Researcher: The target is a MerR family transcriptional regulator from Flavobacteriales: MDTQELIIVEVFCETYQIEMTLFQDLEEFGLIETITQNNTKYIYENELSKIQKILRLQSDLNINNEGIEVVLELLNKIDNLHQEVRYLKNRLDLYE

The starting antibody Fv, numbered sequentially along its heavy (H:) and light (L:) chains, is: VH: EVQLQESGPSLVKPSQTLSLTCSVTGDPFFSGQYSWIRKFPGNKLEYMGYIDRFGKTFYHPSLKSRISITRDTSKNQYYLQLNSVTTEDTATYYCASYLKSVWGAGTTVTVSS VL: DIVLTQSPATLSVTPGDSVSLSCRASQSVTKSLHWYQQKSHESPRLLIKYASTLESGIPSRFSGSGSGTDFTLSINSVETEDFGMYFCQQRWDKPYTFGGGTKLEIK

Here is the predicted structure of the unmutated complex.
Amino acid sequence: MDTQELIIVEVFCETYQIEMTLFQDLEEFGLIETITQNNTKYIYENELSKIQKILRLQSDLNINNEGIEVVLELLNKIDNLHQEVRYLKNRLDLYE
Amino acid sequence: EVQLQESGPSLVKPSQTLSLTCSVTGDPFFSGQYSWIRKFPGNKLEYMGYIDRFGKTFYHPSLKSRISITRDTSKNQYYLQLNSVTTEDTATYYCASYLKSVWGAGTTVTVSS
Amino acid sequence: DIVLTQSPATLSVTPGDSVSLSCRASQSVTKSLHWYQQKSHESPRLLIKYASTLESGIPSRFSGSGSGTDFTLSINSVETEDFGMYFCQQRWDKPYTFGGGTKLEIK
């Protein structure tokens, strides 16, 4: 975090032509995490890839926020299962 | 058509742990944030905290040492635990979702010896 | 914590009157100010999101305005089902906080 770049939410929303209430709804869904300093909201730069994926799901696939939340959770479950499989394979290699 | 219903004891003794359950129907994916809110005698509302579908929680700083919010996705339930209660924890407890615009019916909990 | 001050504490009116309820925040909450109604023996019901956006199913006689620190809930031509408590809530900064409420009662 200490070297992490911050982006002002207002600047981000203007750049990607996102309405502020849309952004705040994504935050309420827990899809975007922000930091507030001096009554100004920021996002982390390393969150941009995730946010771009959210925007593509919404604009290109016309998926509502409820659906995007499910898609992101399913992708996270897939990652967790891959890690579990990798862990179990490593344990089997110890016994073989 | 999301519905929320609180359940748990109506009477708890001081120093015990208050445990409540919120049953969620109509949202099989547990979308967004689900909260616990309480209303004290005198109509004062307090936002206690939330849990989201990713398991992330927030707790009111004044309760942080005593509160735990958890969930069981297989049962479509989430829970409140409030440790070391006093008579000042007497309130009506609600589960609620801001995004779904829904509140449970509420359950009144009295803390008394 | 952001403190929300609601005024008046009690409003006594006759059905058909138009009323305005005030909510003032101790610091700016932008438009992240929401209004709830709670009738006797019922749970709260969300009326208005983001200062002015009316929730689905809420009668058009309800409206909201404001931004920053000063907010107003207006009811045009109060009906008998409108009596009860009204709360504002800010969701700009955690912990989210409620105002102390305004009781709307029949004169």

Modeller: Every structure and binding effect here is a computational prediction, not a measurement.

Researcher: Does swapping L:Arg91 to Tyr retain, exceed or fall short of the starting design's binding?

Modeller: It is predicted to fall far short. In CDR-L3, the arginine forms a salt bridge with target Glu28, which neutral tyrosine cannot replace. The variant has no reliable pose, so the starting design remains the current lead.

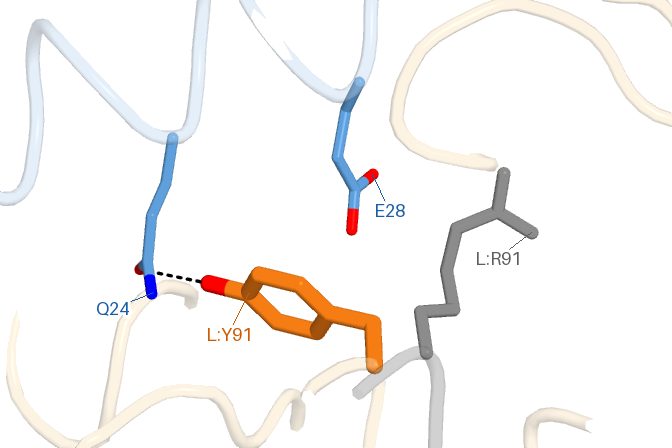
L:Arg91 to Tyr near target Gln24 and Glu28, with the old side chain gray, the new one orange and target residues blue. Only one of the repeated predictions is pictured each time, with dashes for its possible hydrogen bonds; only those that persist from model to model count as bonds in the text.

Researcher: How is binding affected by L:Arg91 to Val?

Modeller: Negatively, in the prediction. Valine is short and uncharged, and the pose is again uncertain. Since both a large and a small replacement lose ground, the missing charge is probably what matters.

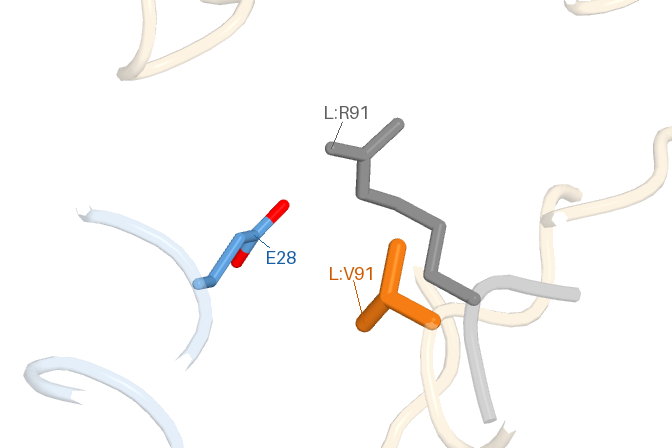
L:Arg91 to Val near target Glu28.

Researcher: If we make H:Leu99 to Phe and L:Arg91 to Asn, do we lose affinity?

Modeller: Yes, predicted affinity falls. The leucine, in CDR-H3, rests against target Glu28 and Phe29, but neither new residue can be placed with confidence. Asparagine is polar yet cannot form a salt bridge, which may explain the loss, though the swaps aren't separated.

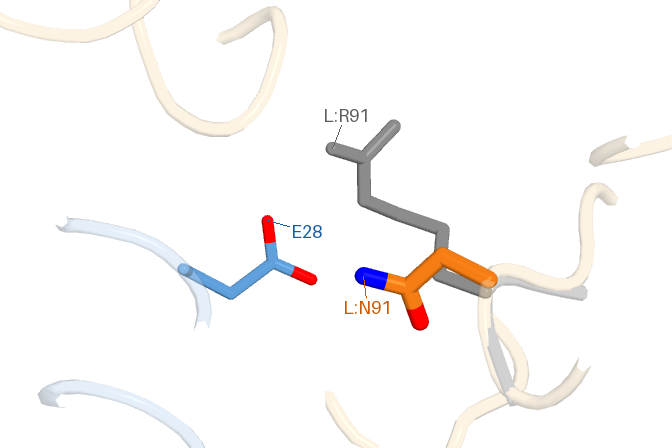
L:Arg91 to Asn near target Glu28, with the variant laid onto the earlier design's pose.

Researcher: What's your best estimate for H:Phe30 to Pro: does it strengthen, weaken or preserve binding?

Modeller: Preserves it, by this estimate. This CDR-H1 phenylalanine has no lasting contact with the target. Proline only grazes target Glu69, while neighboring H:Ser31 settles against target Phe29. With no clear gain, the swap isn't kept.

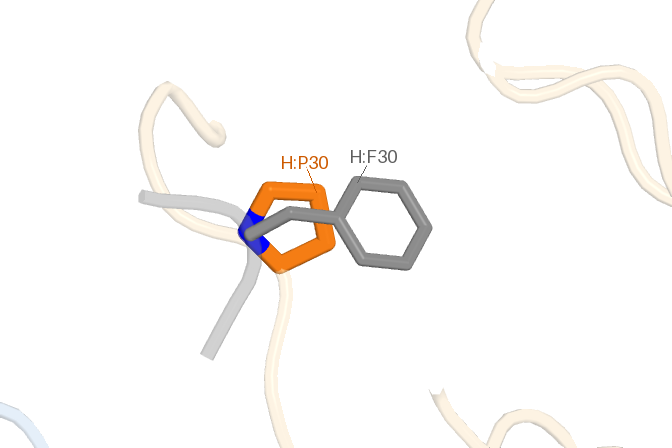
H:Phe30 to Pro, with no target residue close enough to draw.

Researcher: Do H:Leu99 to Pro and L:Glu55 to Met push affinity up or down?

Modeller: Down, as modelled. Proline only brushes target Asp25, Glu28 and Phe29, and the pose shifts. H:Ser31 loses its hydrogen bond to target Glu69, and H:Tyr98 comes off target Glu28. Position 55, in CDR-L2, makes no consistent contact either way, so I suspect the short, rigid proline, without being able to isolate it.

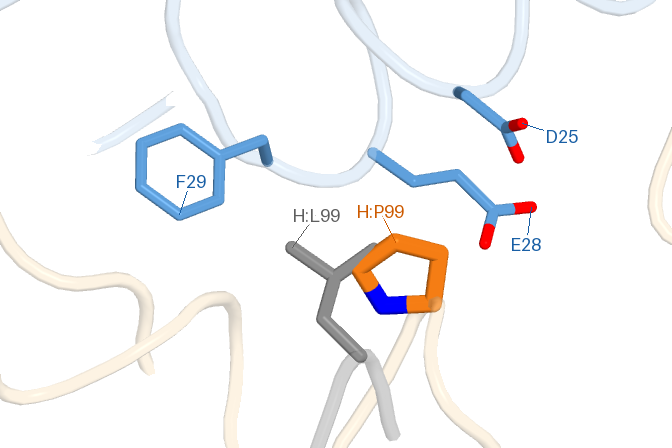
H:Leu99 to Pro near target Asp25, Glu28 and Phe29.

Researcher: What's the effect of H:Leu99 to Phe with L:Arg91 to Tyr?

Modeller: Negative, and the predicted drop is large. No dependable pose emerges. The tyrosine swap alone already causes a large drop, so this says little about phenylalanine, except that it doesn't make up for removing the arginine.

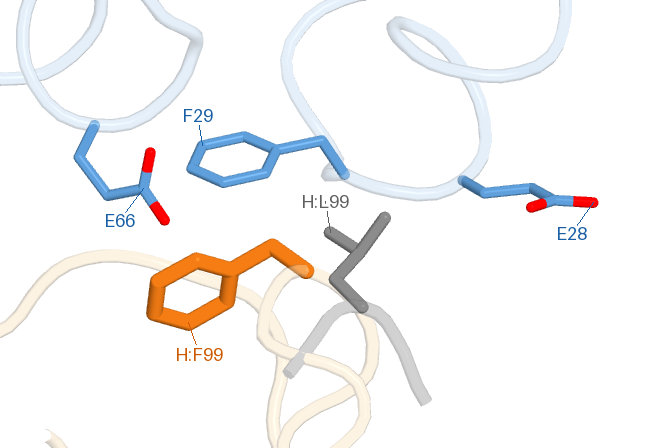
H:Leu99 to Phe near target Glu28, Phe29 and Glu66.

Researcher: Does H:Leu99 to Pro with L:Ser32 to Asn match, beat or trail the current lead?

Modeller: It trails far behind in predicted binding. The leucine is gone again, while the CDR-L1 serine had no stable contact to lose. The pose is too uncertain to show why this pair fares so poorly.

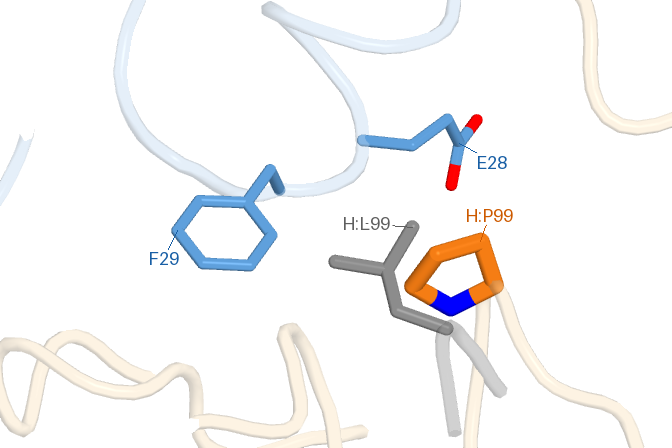
H:Leu99 to Pro near target Glu28 and Phe29.

Researcher: How does binding respond to H:Leu99 to Lys alone?

Modeller: It is predicted to weaken, and the pose is unresolved. A positive charge might seem suited to the nearby target Asp25 and Glu28, but leucine's nonpolar contact with target Phe29 may be worth more.

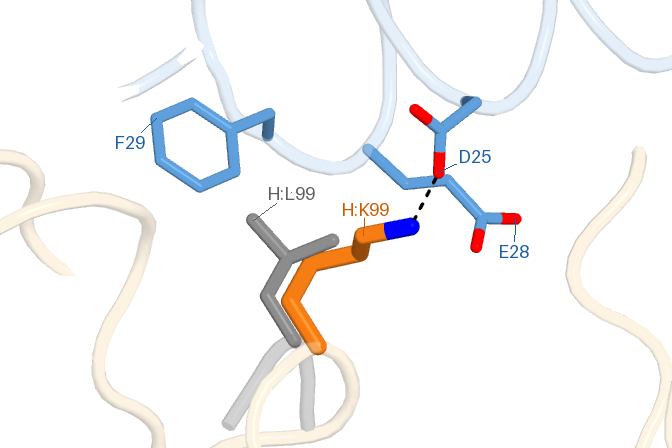
H:Leu99 to Lys near target Asp25, Glu28 and Phe29.

Researcher: Do we lose affinity with H:Leu99 to Lys and L:Glu55 to Met together?

Modeller: Yes, computed affinity falls, again without a trustworthy pose. Removing a negative charge from CDR-L2 doesn't rescue the lysine variant. The starting design is still the current lead.

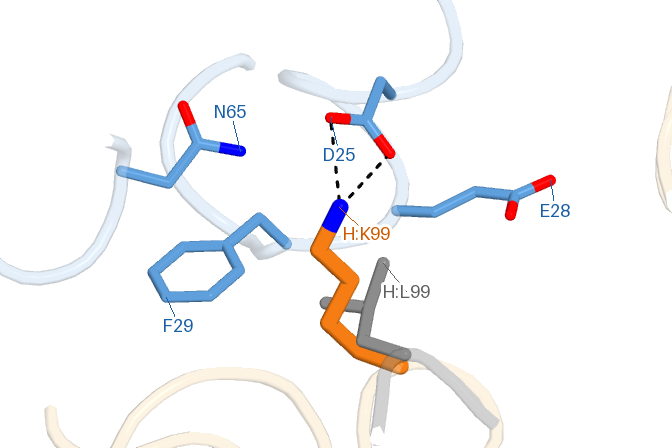
H:Leu99 to Lys near target Asp25, Glu28, Phe29 and Asn65.

Researcher: Would you estimate that H:Leu99 to Tyr with L:Ser28 to Asn strengthens, weakens or preserves binding?

Modeller: Strengthens, by this estimate, so both swaps enter the current lead. Tyrosine keeps leucine's contacts with target Glu28 and Phe29, lies against target Asp25, and hydrogen-bonds to target Asp25 and Asn65. A ring tipped with a hydroxyl plausibly suits this partly oily, partly polar patch.

In CDR-L1, position 28 goes from skimming target Asn39 to hydrogen-bonding with it through the binder's backbone. H:Ser31 trades its bond to target Glu69 for contact with target Phe29, and L:Tyr50 loses its bond to target Asp25. Neither swap can take sole credit.

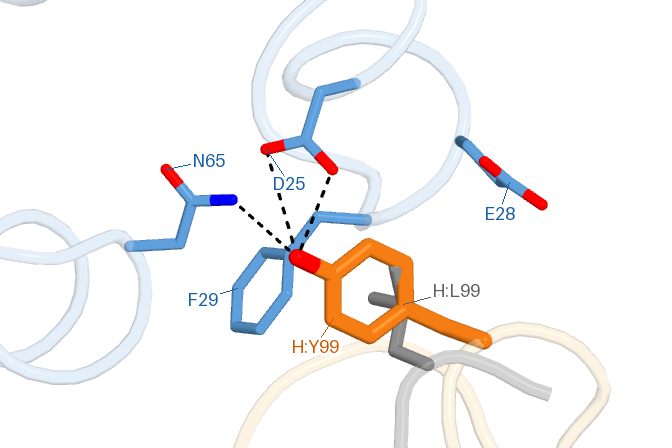
H:Leu99 to Tyr near target Asp25, Glu28, Phe29 and Asn65.

Researcher: Which way do H:Phe30 to Tyr and L:Asn28 to Ser move affinity?

Modeller: Down, in the prediction, so neither is kept. Position 30 loses the faint touch it has on target Glu69 in the current lead, while serine keeps the backbone bond to target Asn39. Such small changes don't really explain the loss.

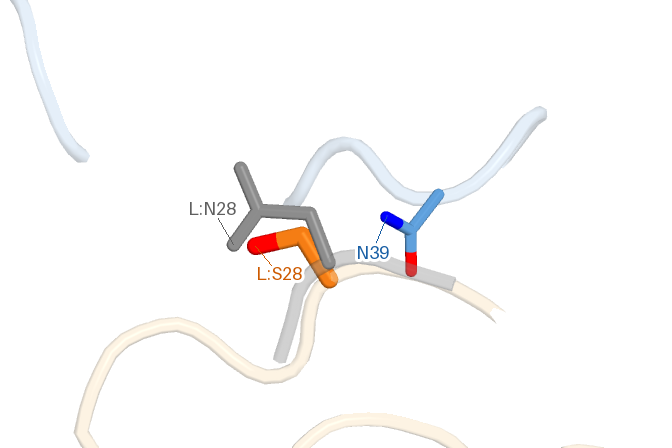
L:Asn28 to Ser near target Asn39, with the old binder laid onto the new pose.

Researcher: And the effect of L:Thr30 to Arg?

Modeller: Positive, as computed, and it joins the current lead. The CDR-L1 threonine has no regular partner. Arginine reaches target Glu10 for a salt bridge and hydrogen-bonds to the backbone of target Asn39, so length and charge probably both help. L:Ser32 also gains a hydrogen bond to target Gln24, and L:Tyr50 lies against target Asp25 with its bond restored.

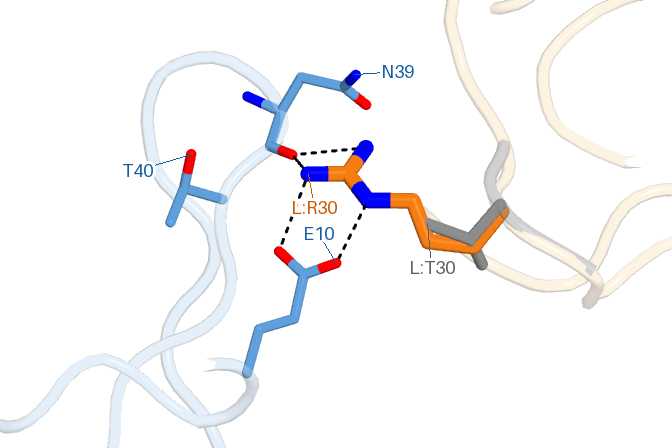
L:Thr30 to Arg near target Glu10, Asn39 and Thr40, with the old binder laid onto the new pose.

Researcher: Does H:Gln33 to Arg with H:Arg53 to Lys retain, exceed or fall short of the current lead's binding?

Modeller: It is predicted to exceed it, and both swaps carry forward. The CDR-H1 glutamine only grazes target Glu27 and Glu28. Arginine lies along target Phe29 and Gly30, hydrogen-bonds to the backbone of target Glu27, and forms a salt bridge with target Glu33. Its own backbone bonds to that of target Phe29.

In CDR-H2, Lys53 rests against target Glu69 and Glu73, keeping the salt bridge to Glu73 but not to Glu69. H:Lys56 loses its bridge to target Glu33, H:Asp52 ends up near that like charge, and L:Trp92 leaves target Gln24. The new arginine's contacts may outweigh these costs, but the swaps aren't tried separately.

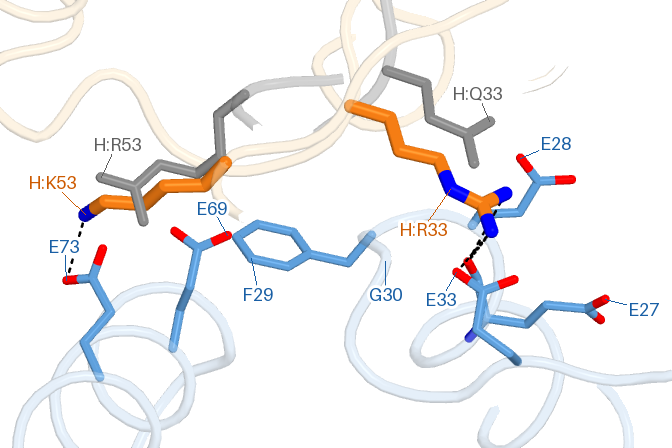
H:Gln33 to Arg and H:Arg53 to Lys near target Glu27, Glu28, Phe29, Gly30, Glu33, Glu69 and Glu73.

Researcher: How is binding affected by H:Phe29 to Tyr?

Modeller: Hardly at all, in the prediction, so it isn't kept. A slight touch between this CDR-H1 residue and target Val70 disappears. L:Trp92 regains target Gln24, while H:Arg33 loses its backbone bond to target Phe29, perhaps an even trade.

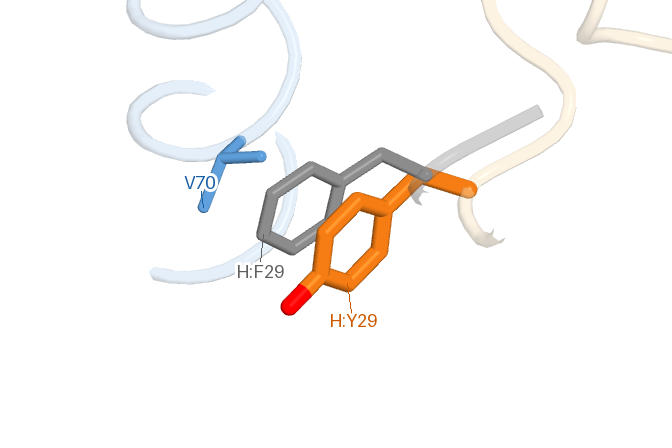
H:Phe29 to Tyr near target Val70.

Researcher: If we make H:Asp52 to Arg, do we lose affinity?

Modeller: Yes, modelled affinity falls. Arginine replaces the like-charge pairing with a salt bridge to target Glu33, sits against target Gly30 and bonds to its backbone, and L:Trp92 regains target Gln24. However, H:Arg33 loses its contact with target Gly30 and its backbone bond to target Phe29, and H:Gly32 loses its backbone bond to target Glu69. The two arginines may be competing for one patch. The current lead stands.

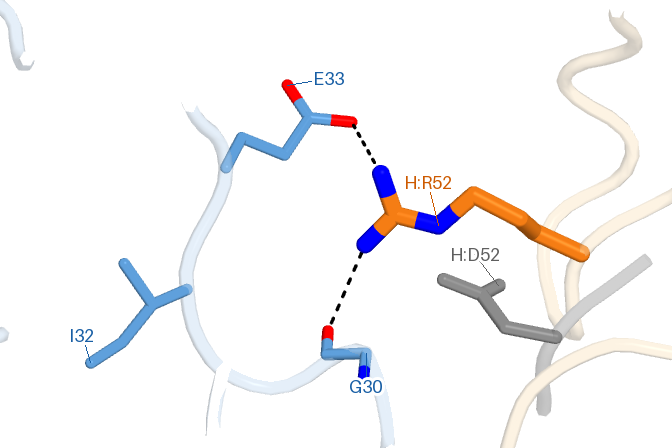
H:Asp52 to Arg near target Gly30, Ile32 and Glu33.

Researcher: Which design is best overall?

Modeller: The one carrying H:Gln33 to Arg, H:Arg53 to Lys, H:Leu99 to Tyr, L:Ser28 to Asn and L:Thr30 to Arg. It is predicted to bind far better than the start, with a confidently modelled interface.

Its sequence is: VH: EVQLQESGPSLVKPSQTLSLTCSVTGDPFFSGRYSWIRKFPGNKLEYMGYIDKFGKTFYHPSLKSRISITRDTSKNQYYLQLNSVTTEDTATYYCASYYKSVWGAGTTVTVSS VL: DIVLTQSPATLSVTPGDSVSLSCRASQNVRKSLHWYQQKSHESPRLLIKYASTLESGIPSRFSGSGSGTDFTLSINSVETEDFGMYFCQQRWDKPYTFGGGTKLEIK

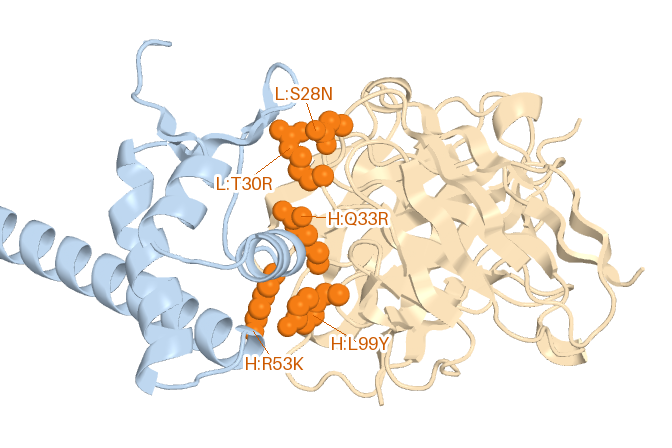
The final complex, with the target pale blue, the binder pale orange and side chains that differ from the start as orange spheres.

Researcher: What does this target want from a binder?

Modeller: The predictions favor long, positive side chains, each facing its own glutamate: L:Arg91 at target Glu28, L:Arg30 at target Glu10, H:Arg33 at target Glu33 and H:Lys53 at target Glu73. Single swaps support the light-chain arginines most directly.

They also favor aromatic residues between those charges. H:Tyr99 covers target Asp25 and Phe29 and bonds to target Asn65, H:Tyr98 meets target Glu28, and H:Phe54 lies on target Glu69, Leu72 and Glu73. L:Tyr50 covers target Thr21, Gln24 and Asp25, and L:Trp92 contacts target Glu10, Met20 and Lys41.

They argue against neutral replacements for L:Arg91, against lysine and probably proline at heavy position 99, and against arginine at heavy position 52. Even on this acidic surface, added positive charge seems to help only where it leaves the surrounding packing and backbone bonds intact.